User: How can a nanobody grip a site made of β-strands, a helix and loops, where greasy side chains sit among polar groups? The target is an Asp23/Gls24 family envelope stress response protein from the Terrabacteria group, possibly just one domain of it.

Target sequence: MAEYIVVEKNNELGRIAVNKSVITSIVELSIQEVENAIVIPSTRLKKTTTAKVEKGELSVYIEMNLKFGANVNATCELVQNKVYENLQFMTGLKPKEIMITVVNFEN

Starting nanobody sequence: QVQLVESGGGLVQPRGSLRLSCAASGFTVNDAVMSWYRQAPGKEREMVSTISAGEDKTNYSDSVKGRFTISRDNAKNTVYLHMNSLKPEDTAVYYCNAIYGTPYPWGQGTQVTVSS

Predicted complex (target, then binder):
Amino acid sequence: MAEYIVVEKNNELGRIAVNKSVITSIVELSIQEVENAIVIPSTRLKKTTTAKVEKGELSVYIEMNLKFGANVNATCELVQNKVYENLQFMTGLKPKEIMITVVNFEN
Amino acid sequence: QVQLVESGGGLVQPRGSLRLSCAASGFTVNDAVMSWYRQAPGKEREMVSTISAGEDKTNYSDSVKGRFTISRDNAKNTVYLHMNSLKPEDTAVYYCNAIYGTPYPWGQGTQVTVSS
Repeated sequence: MAEYIVVEKNNELGRIAVNKSVITSIVELSIQEVENAIVIPSTRLKKTTTAKVEKGELSVYIEMNLKFGANVNATCELVQNKVYENLQFMTGLKPKEIMITVVNFEN
Repeated sequence: QVQLVESGGGLVQPRGSLRLSCAASGFTVNDAVMSWYRQAPGKEREMVSTISAGEDKTNYSDSVKGRFTISRDNAKNTVYLHMNSLKPEDTAVYYCNAIYGTPYPWGQGTQVTVSS
């Protein structure tokens, strides 16, 4: 997959872009770092991580599962924070919005 | 705009049965993970059962497995909890919840009381 997200415009040197596959990898890593959060792997037929830039603002959309019995709000907030931290640290991206959809619960 | 309304609770004898209903408006139940929770007096709210978005993959707590069944009626935009072989330990306020994008507030719940 060779799609890119352009994040910085009007830079003196040009544009800064991040490959969408890098965003997916960072999201999956971040989910793995949070207890009770479970990665749903992306396939070529179904993307579980989507990134969009509208009016210069990055939004990241994430589908994941949770362990049965997990505190939904607390776990999702931890994942949001971890994704934000890792995106900023690894790529310099500062998402405006990180939306999480819980698809299922697993044992 | 989003609303979940629980109903169907009541007083029942041990080994009795009840069906709880969760009527949803403002979203389609098939697009969300639907869950039942319960809170007994003096205890924290606990997850009882879930049904997946789009597919009928269900999960149950160990305490209700084999006795309770969660189901979804897409035509009525309603989720059910069929409770059989009820025990006094099942006495609680039962709440329906949905995960569809943003977190939804809890409803008022419906009281289930199993007499000893």

Advisor: It must cover the hydrophobic surface without stranding polar groups. At the start, binder Met47, Thr50, Asn59 and Ser61 gather around target Phe68, while binder Val33, Met47, Thr50 and Ile99 meet target Phe105. Numbering is sequential along each chain, not an antibody scheme. Every structure and effect on binding here is computed, not measured.

User: Classify the first step, V33Y+N59Y, as affinity-enhancing, affinity-reducing or neutral.

Advisor: Predicted to be affinity-reducing, so the start remains the current lead. Binder Val33 in CDR1 rests on target Phe105, and binder Asn59 in CDR2 hydrogen-bonds to the target's Phe105 backbone and Asn107. The variant has no reliable placement. Either tyrosine may be too bulky.

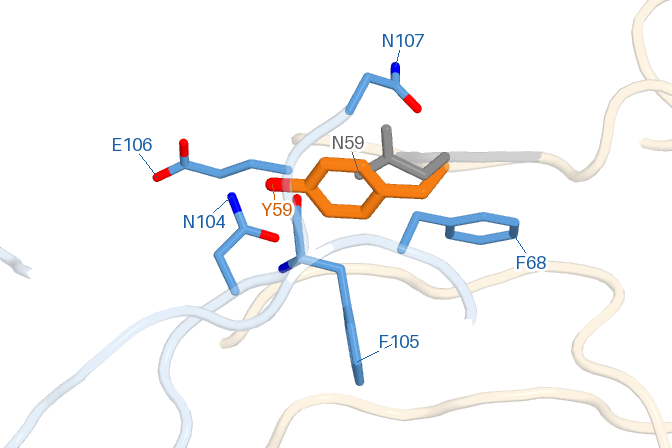
N59Y, overlaid on the earlier pose near target Phe68, Phe105 and Asn107, with the old side chain gray, the new one orange and target residues blue. These views use one predicted model apiece and draw its polar contacts as dashes; a bond that most other predictions lack is treated as absent in the text.

User: How does A53R+I99V fare against the current lead?

Advisor: It is predicted to fare better and becomes the lead. In CDR2, binder Ala53 has no stable contact, whereas Arg53 forms a salt bridge with target Glu63, lies against Thr101 and Val103, and pairs backbones with Val103. In CDR3, binder Val99 keeps isoleucine's contacts with target Val72, Val102 and Phe105. The new contacts suggest arginine helps, but the mutations arrive together.

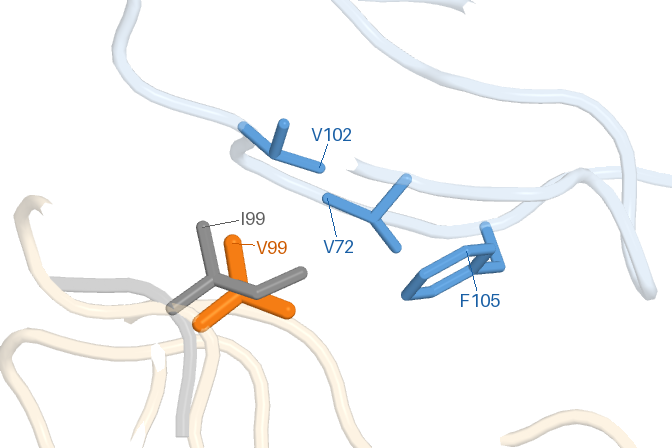
I99V beside target Val72, Val102 and Phe105.

User: Does S52G+Y104S gain or lose affinity?

Advisor: Neither, by prediction, so the lead stands. Binder Ser52 in CDR2 leans on target Asn104, while glycine only grazes Val103 and Asn104. Binder position 104 in CDR3 makes no lasting contact either way. Binder Pro103 reaches target Val72, and the salt bridge disappears at no evident net cost.

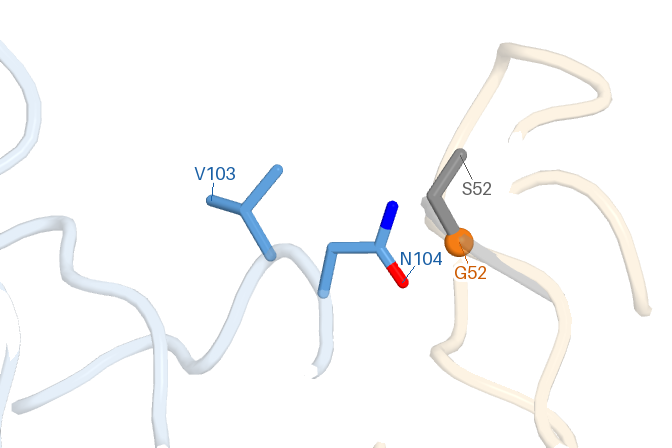
S52G beside target Val103 and Asn104.

User: Is Y104F a gain-of-affinity mutation?

Advisor: No, predicted affinity is unchanged, and it is not kept. Neither ring at binder position 104 steadily engages the target, so the hydroxyl presumably contributes little.

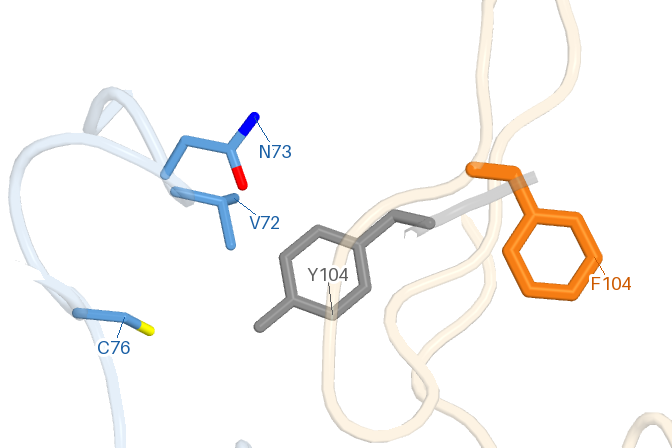
Y104F near target Val72, Asn73 and Cys76.

User: What is the expected binding outcome of S52I?

Advisor: Probably diminished binding. Binder Ile52 still meets target Asn104, but binder Val33 and Arg53 lose hold of target Val103, backbone hydrogen bond included. The branched side chain may prop the binder away from that strand.

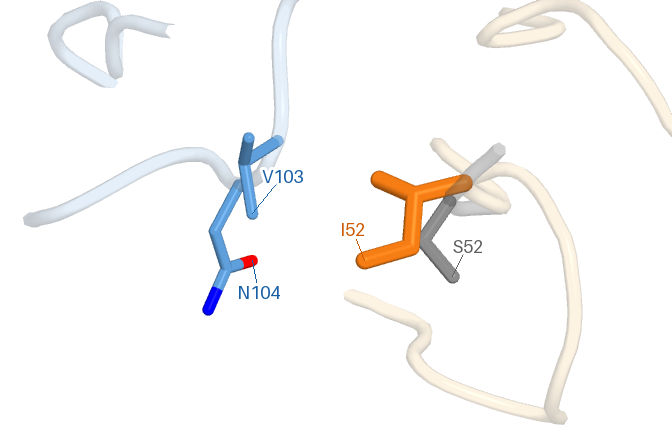
S52I near target Val103 and Asn104, with the old binder overlaid on the new pose.

User: How would you classify V33Y+Y104T?

Advisor: Strongly affinity-reducing in the prediction, with no dependable pose. In the lead, binder Val33 nestles against target Val102, Val103 and Phe105, while binder Tyr104 has no firm contact. Since position 104 has tolerated other changes, crowding by Tyr33 is the likelier cause.

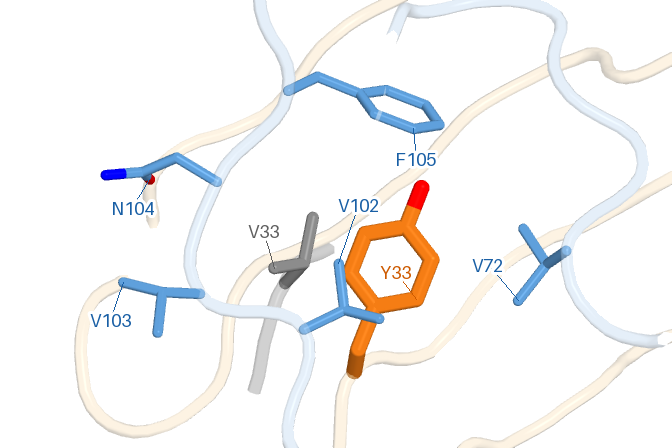
V33Y among target Val102, Val103 and Phe105.

User: How does D31Y compare with the current lead?

Advisor: It is predicted to fare about equally and is left behind. Binder position 31 in CDR1 holds no contact as aspartate or tyrosine, so the ring apparently finds nothing to cover. Binder Pro103 picks up target Val72 without clear benefit.

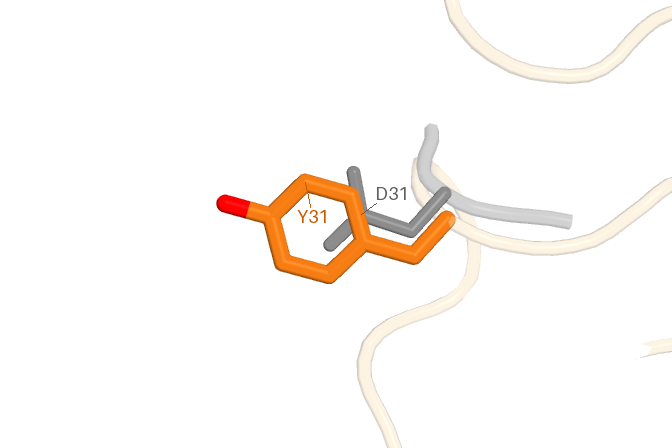
D31Y, with no target residue close enough to draw.

User: Tell me whether S35Y+S52L gains or loses affinity.

Advisor: It loses a great deal of predicted affinity. Binder Ser35 in CDR1 just brushes target Phe105, and binder Ser52 sits against target Asn104. With both enlarged, no convincing complex emerges. Space is probably short at one or both.

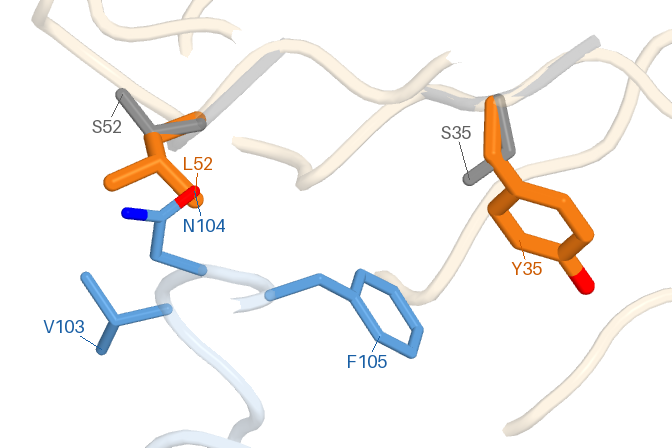
S35Y and S52L, overlaid on the earlier pose near target Val103, Asn104 and Phe105.

User: Does T50F+R53M bring a gain in affinity?

Advisor: No, predicted affinity falls sharply, and the pose is uncertain. Binder Thr50 in CDR2 touches target Phe68 and Phe105, where another ring may not fit. Methionine also cannot reproduce binder Arg53's salt bridge to target Glu63. This step cannot separate the two effects.

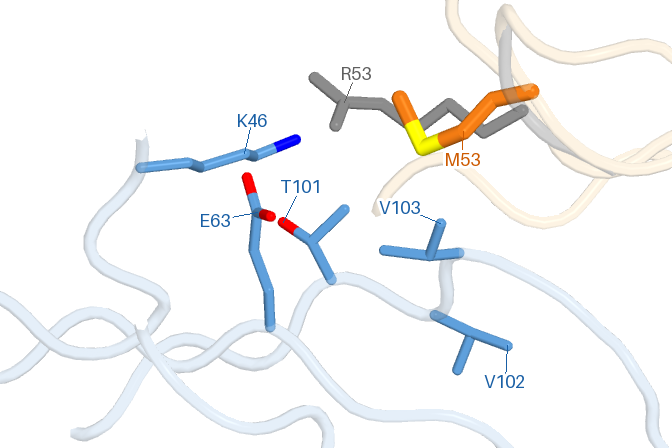
R53M, overlaid on the earlier pose near target Glu63, Thr101 and Val103.

User: What outcome is expected for V33A?

Advisor: Probably much improved binding, making this the lead. Binder Ala33 keeps valine's contacts with target Val102, Val103 and Phe105 and adds a backbone hydrogen bond to Val102. Binder Val99 also pairs backbones with target Val102, trading Val72 for Cys76 and Ile100, while binder Arg53 leaves target Thr101. The smaller side chain seems to let the main chains approach closely enough to bond.

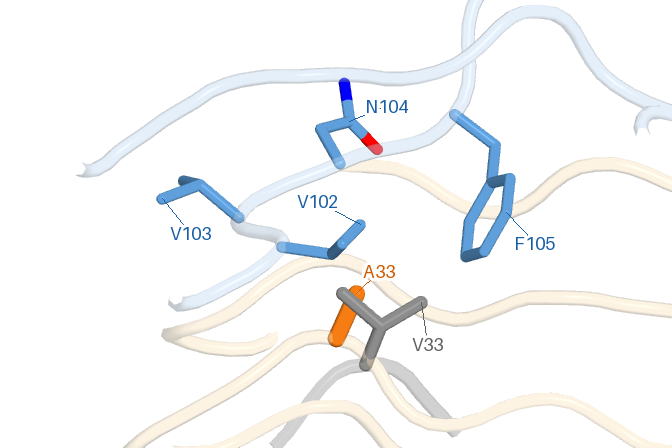
V33A against target Val102, Val103 and Phe105.

User: Classify E55G+Y104F for me.

Advisor: Predicted to be affinity-enhancing, and both mutations join the lead. Binder position 55 in CDR2 has no stable contact before or after. Binder Phe104 gives up tyrosine's faint touch on target Asn73, and binder Pro103 gains target Cys76. These contacts hardly explain the gain. Y104F was neutral on an earlier lead, which hints at Gly55 without isolating it.

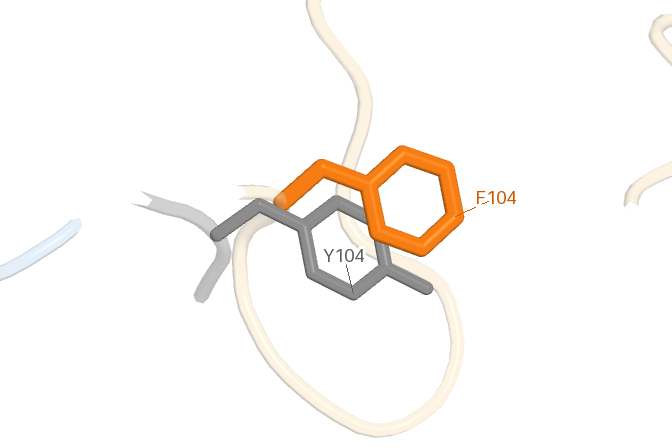
Y104F, with no target residue near enough to show.

User: How does A33L+R53I fare?

Advisor: Far worse, by prediction. Binder Leu33 touches more of the target strand, from Val102 to Phe105, yet both it and binder Val99 lose their backbone bonds to Val102. Binder Ile53 keeps its hold on target Val103 but has no salt bridge. Leucine plausibly wedges the backbones apart, though isoleucine may contribute.

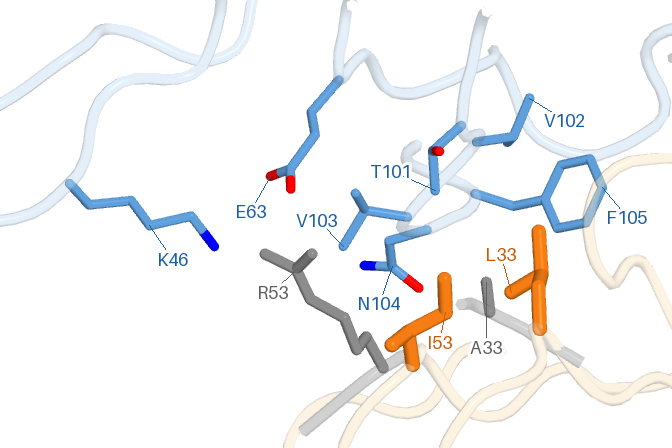
A33L and R53I near target Glu63, Val102, Val103 and Phe105.

User: Does R53S gain or lose affinity?

Advisor: Neither; predicted affinity holds, and the lead keeps arginine. Binder Ser53 gives up the salt bridge to target Glu63 but retains the packing and backbone bond with Val103. The charge pair therefore looks dispensable here, which casts further suspicion on Leu33 in the previous step.

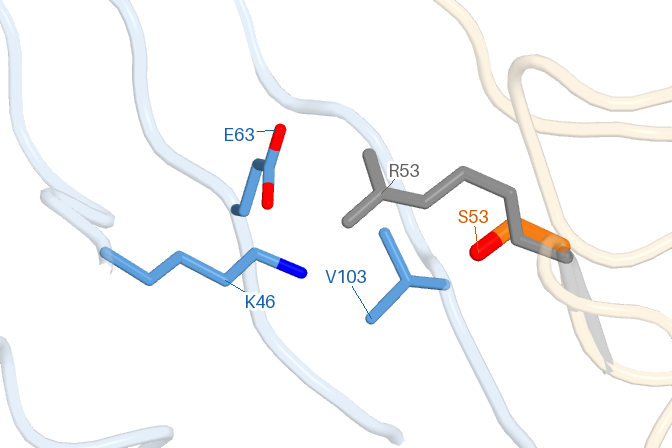
R53S near target Lys46, Glu63 and Val103.

User: Is T50F+G101M a gain-of-affinity pair?

Advisor: No, it greatly reduces predicted affinity. Binder Phe50 adds target Asn104 to its Phe68 and Phe105 contacts, but binder Asn59 loses its bond to the Phe105 backbone. In CDR3, binder Gly101 pairs backbones with target Ile100, whereas methionine instead rests on target Met99. Binder Tyr100 also leaves target Thr101. Either mutation may be trading a hydrogen bond for less useful packing.

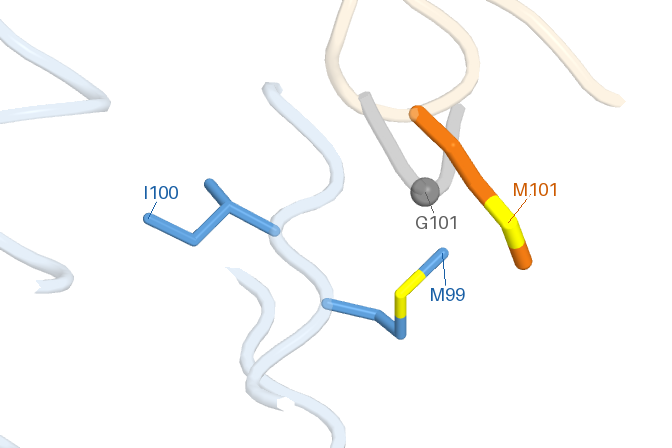
G101M beside target Met99 and Ile100.

User: What is the expected outcome of A33V+P103L?

Advisor: Probably much weaker binding. With valine back at binder position 33, neither it nor binder Val99 pairs backbones with target Val102. In CDR3, binder Pro103 lies on helix residues Val72, Asn73 and Cys76 of the target, while leucine finds no steady partner. Binder Val99 and Phe104 move onto target Val72, apparently without compensating. Reversing V33A could explain much of this, so proline's share is uncertain.

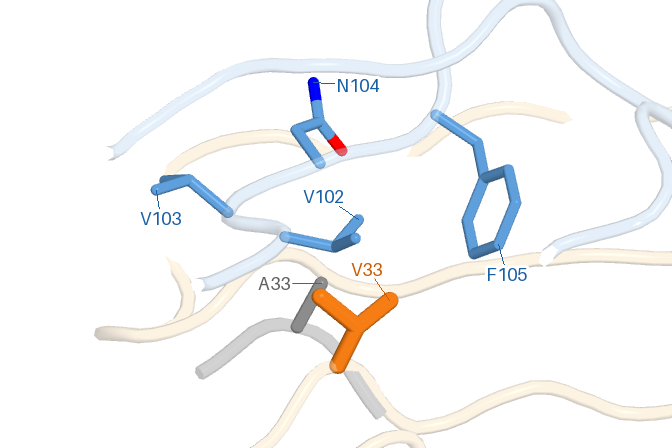
A33V beside target Val102, Val103 and Phe105.

User: Is V99E affinity-enhancing, affinity-reducing or neutral?

Advisor: Predicted to be strongly affinity-reducing. Binder Val99 fits among target Cys76, Ile100 and Val102, while glutamate holds none of them. The pose shifts, and binder Ala33, Tyr100 and Gly101 lose strand contacts. Burying a carboxylate in this nonpolar patch is probably too costly.

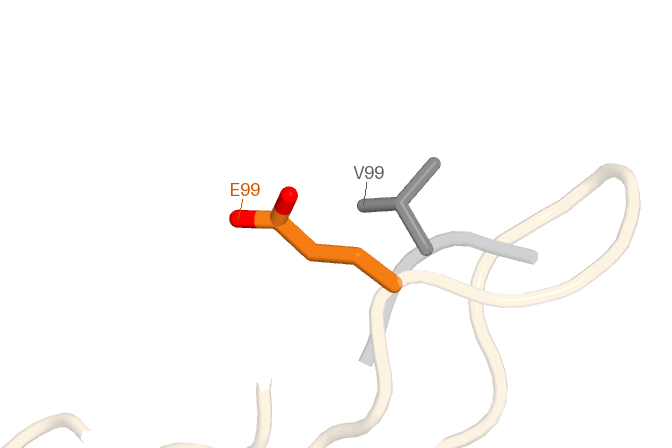
V99E, with the old binder overlaid on the new pose and no target residue close enough to draw.

User: How does T50Y fare against the current lead?

Advisor: It is predicted to fare worse. Binder Tyr50 keeps target Phe68 and Phe105 and hydrogen-bonds to the Phe105 backbone. However, binder Asn59 loses its own bond there, along with target Phe68 and Asn107. The ring seems to displace a more useful neighbor.

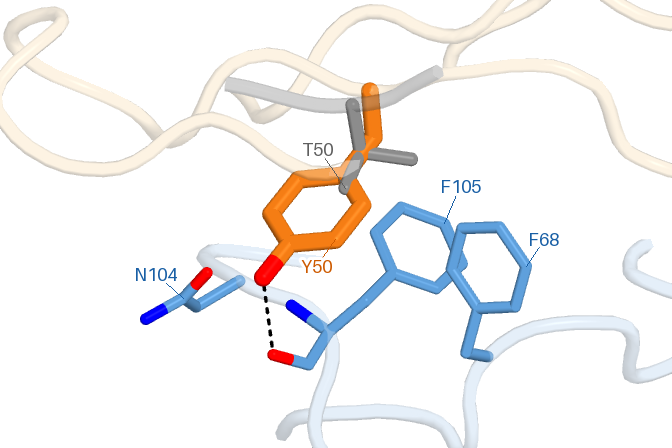
T50Y among target Phe68, Asn104 and Phe105.

User: Tell me whether T50D+Y100F gains or loses affinity.

Advisor: It loses predicted affinity. Binder Asp50 still meets target Phe68 and Phe105, and binder Phe100 in CDR3 meets target Thr101 just as tyrosine does. The contacts offer no explanation. A charge against aromatic rings may be unfavorable, but the missing hydroxyl could matter too.

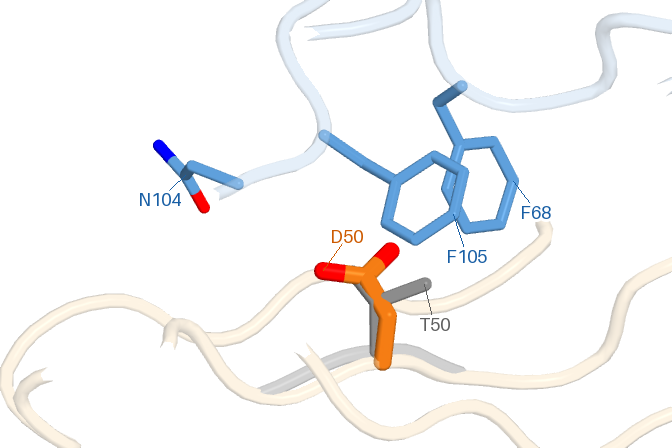
T50D among target Phe68, Asn104 and Phe105.

User: Does S52T+V99F improve affinity?

Advisor: No, predicted affinity drops. Binder Thr52 keeps serine's contact with target Asn104. Binder Phe99 retains the backbone bond to target Val102 but swaps Cys76 and Ile100 for Val72 and Phe105. Binder Gly101 and Thr102 gain hydrogen bonds, while binder Met47, Ser61 and Tyr100 lose target Gly69, Phe68 and Thr101, respectively. The ring may tilt the binder, though branching at position 52 is also suspect.

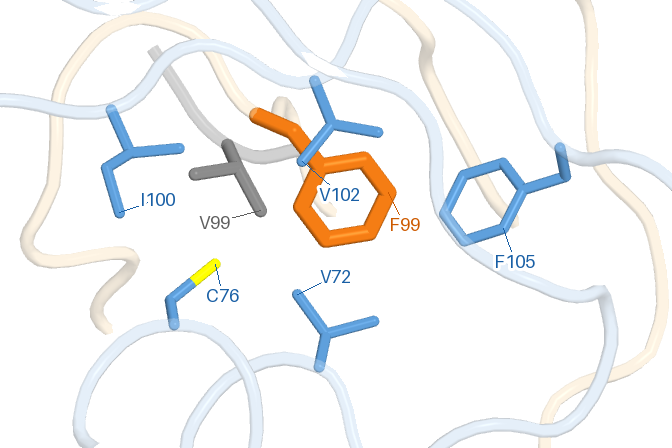
V99F among target Val72, Cys76, Ile100, Val102 and Phe105.

User: Which design comes out best overall?

Advisor: The one carrying V33A+A53R+E55G+I99V+Y104F. It is predicted to bind far better than the start, with a confidently modelled interface.

Final sequence: QVQLVESGGGLVQPRGSLRLSCAASGFTVNDAAMSWYRQAPGKEREMVSTISRGGDKTNYSDSVKGRFTISRDNAKNTVYLHMNSLKPEDTAVYYCNAVYGTPFPWGQGTQVTVSS

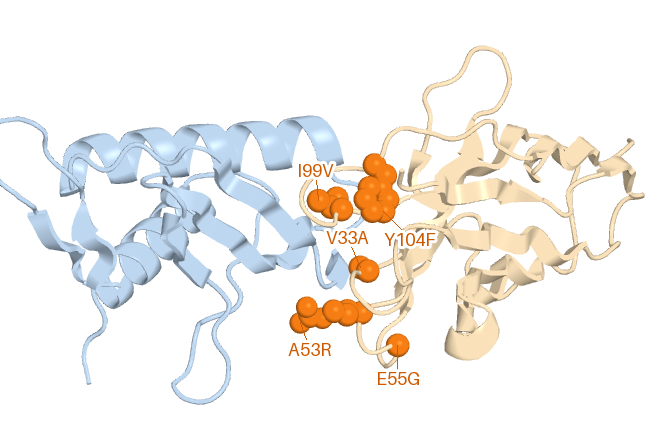
The final complex, with the target pale blue, the binder pale orange and side chains that differ from the start as orange spheres.

User: What does this target want from a binder?

Advisor: The predictions favor close backbone pairing along its strand: binder positions 33 and 99 with target Val102, binder 53 with target Val103, and binder 101 with target Ile100. That appears to suit alanine at 33, a compact hydrophobe such as valine at 99, and glycine at 101. Binder position 52 does best small, while 53 accepts serine as well as arginine.

Around target Phe68 and Phe105, they favor modest, uncharged Thr50 on the binder, leaving room for Asn59's hydrogen bonds, with framework Met47 and Ser61 alongside. Binder Pro103 covers the target helix, and positions 31 and 104 look tolerant.

They disfavor bulk at binder positions 33, 50 and 52, charge at 99, and, less certainly, charge at 50 or a ring at 35 or 99. Extra side-chain contact rarely seems worth a lost backbone hydrogen bond.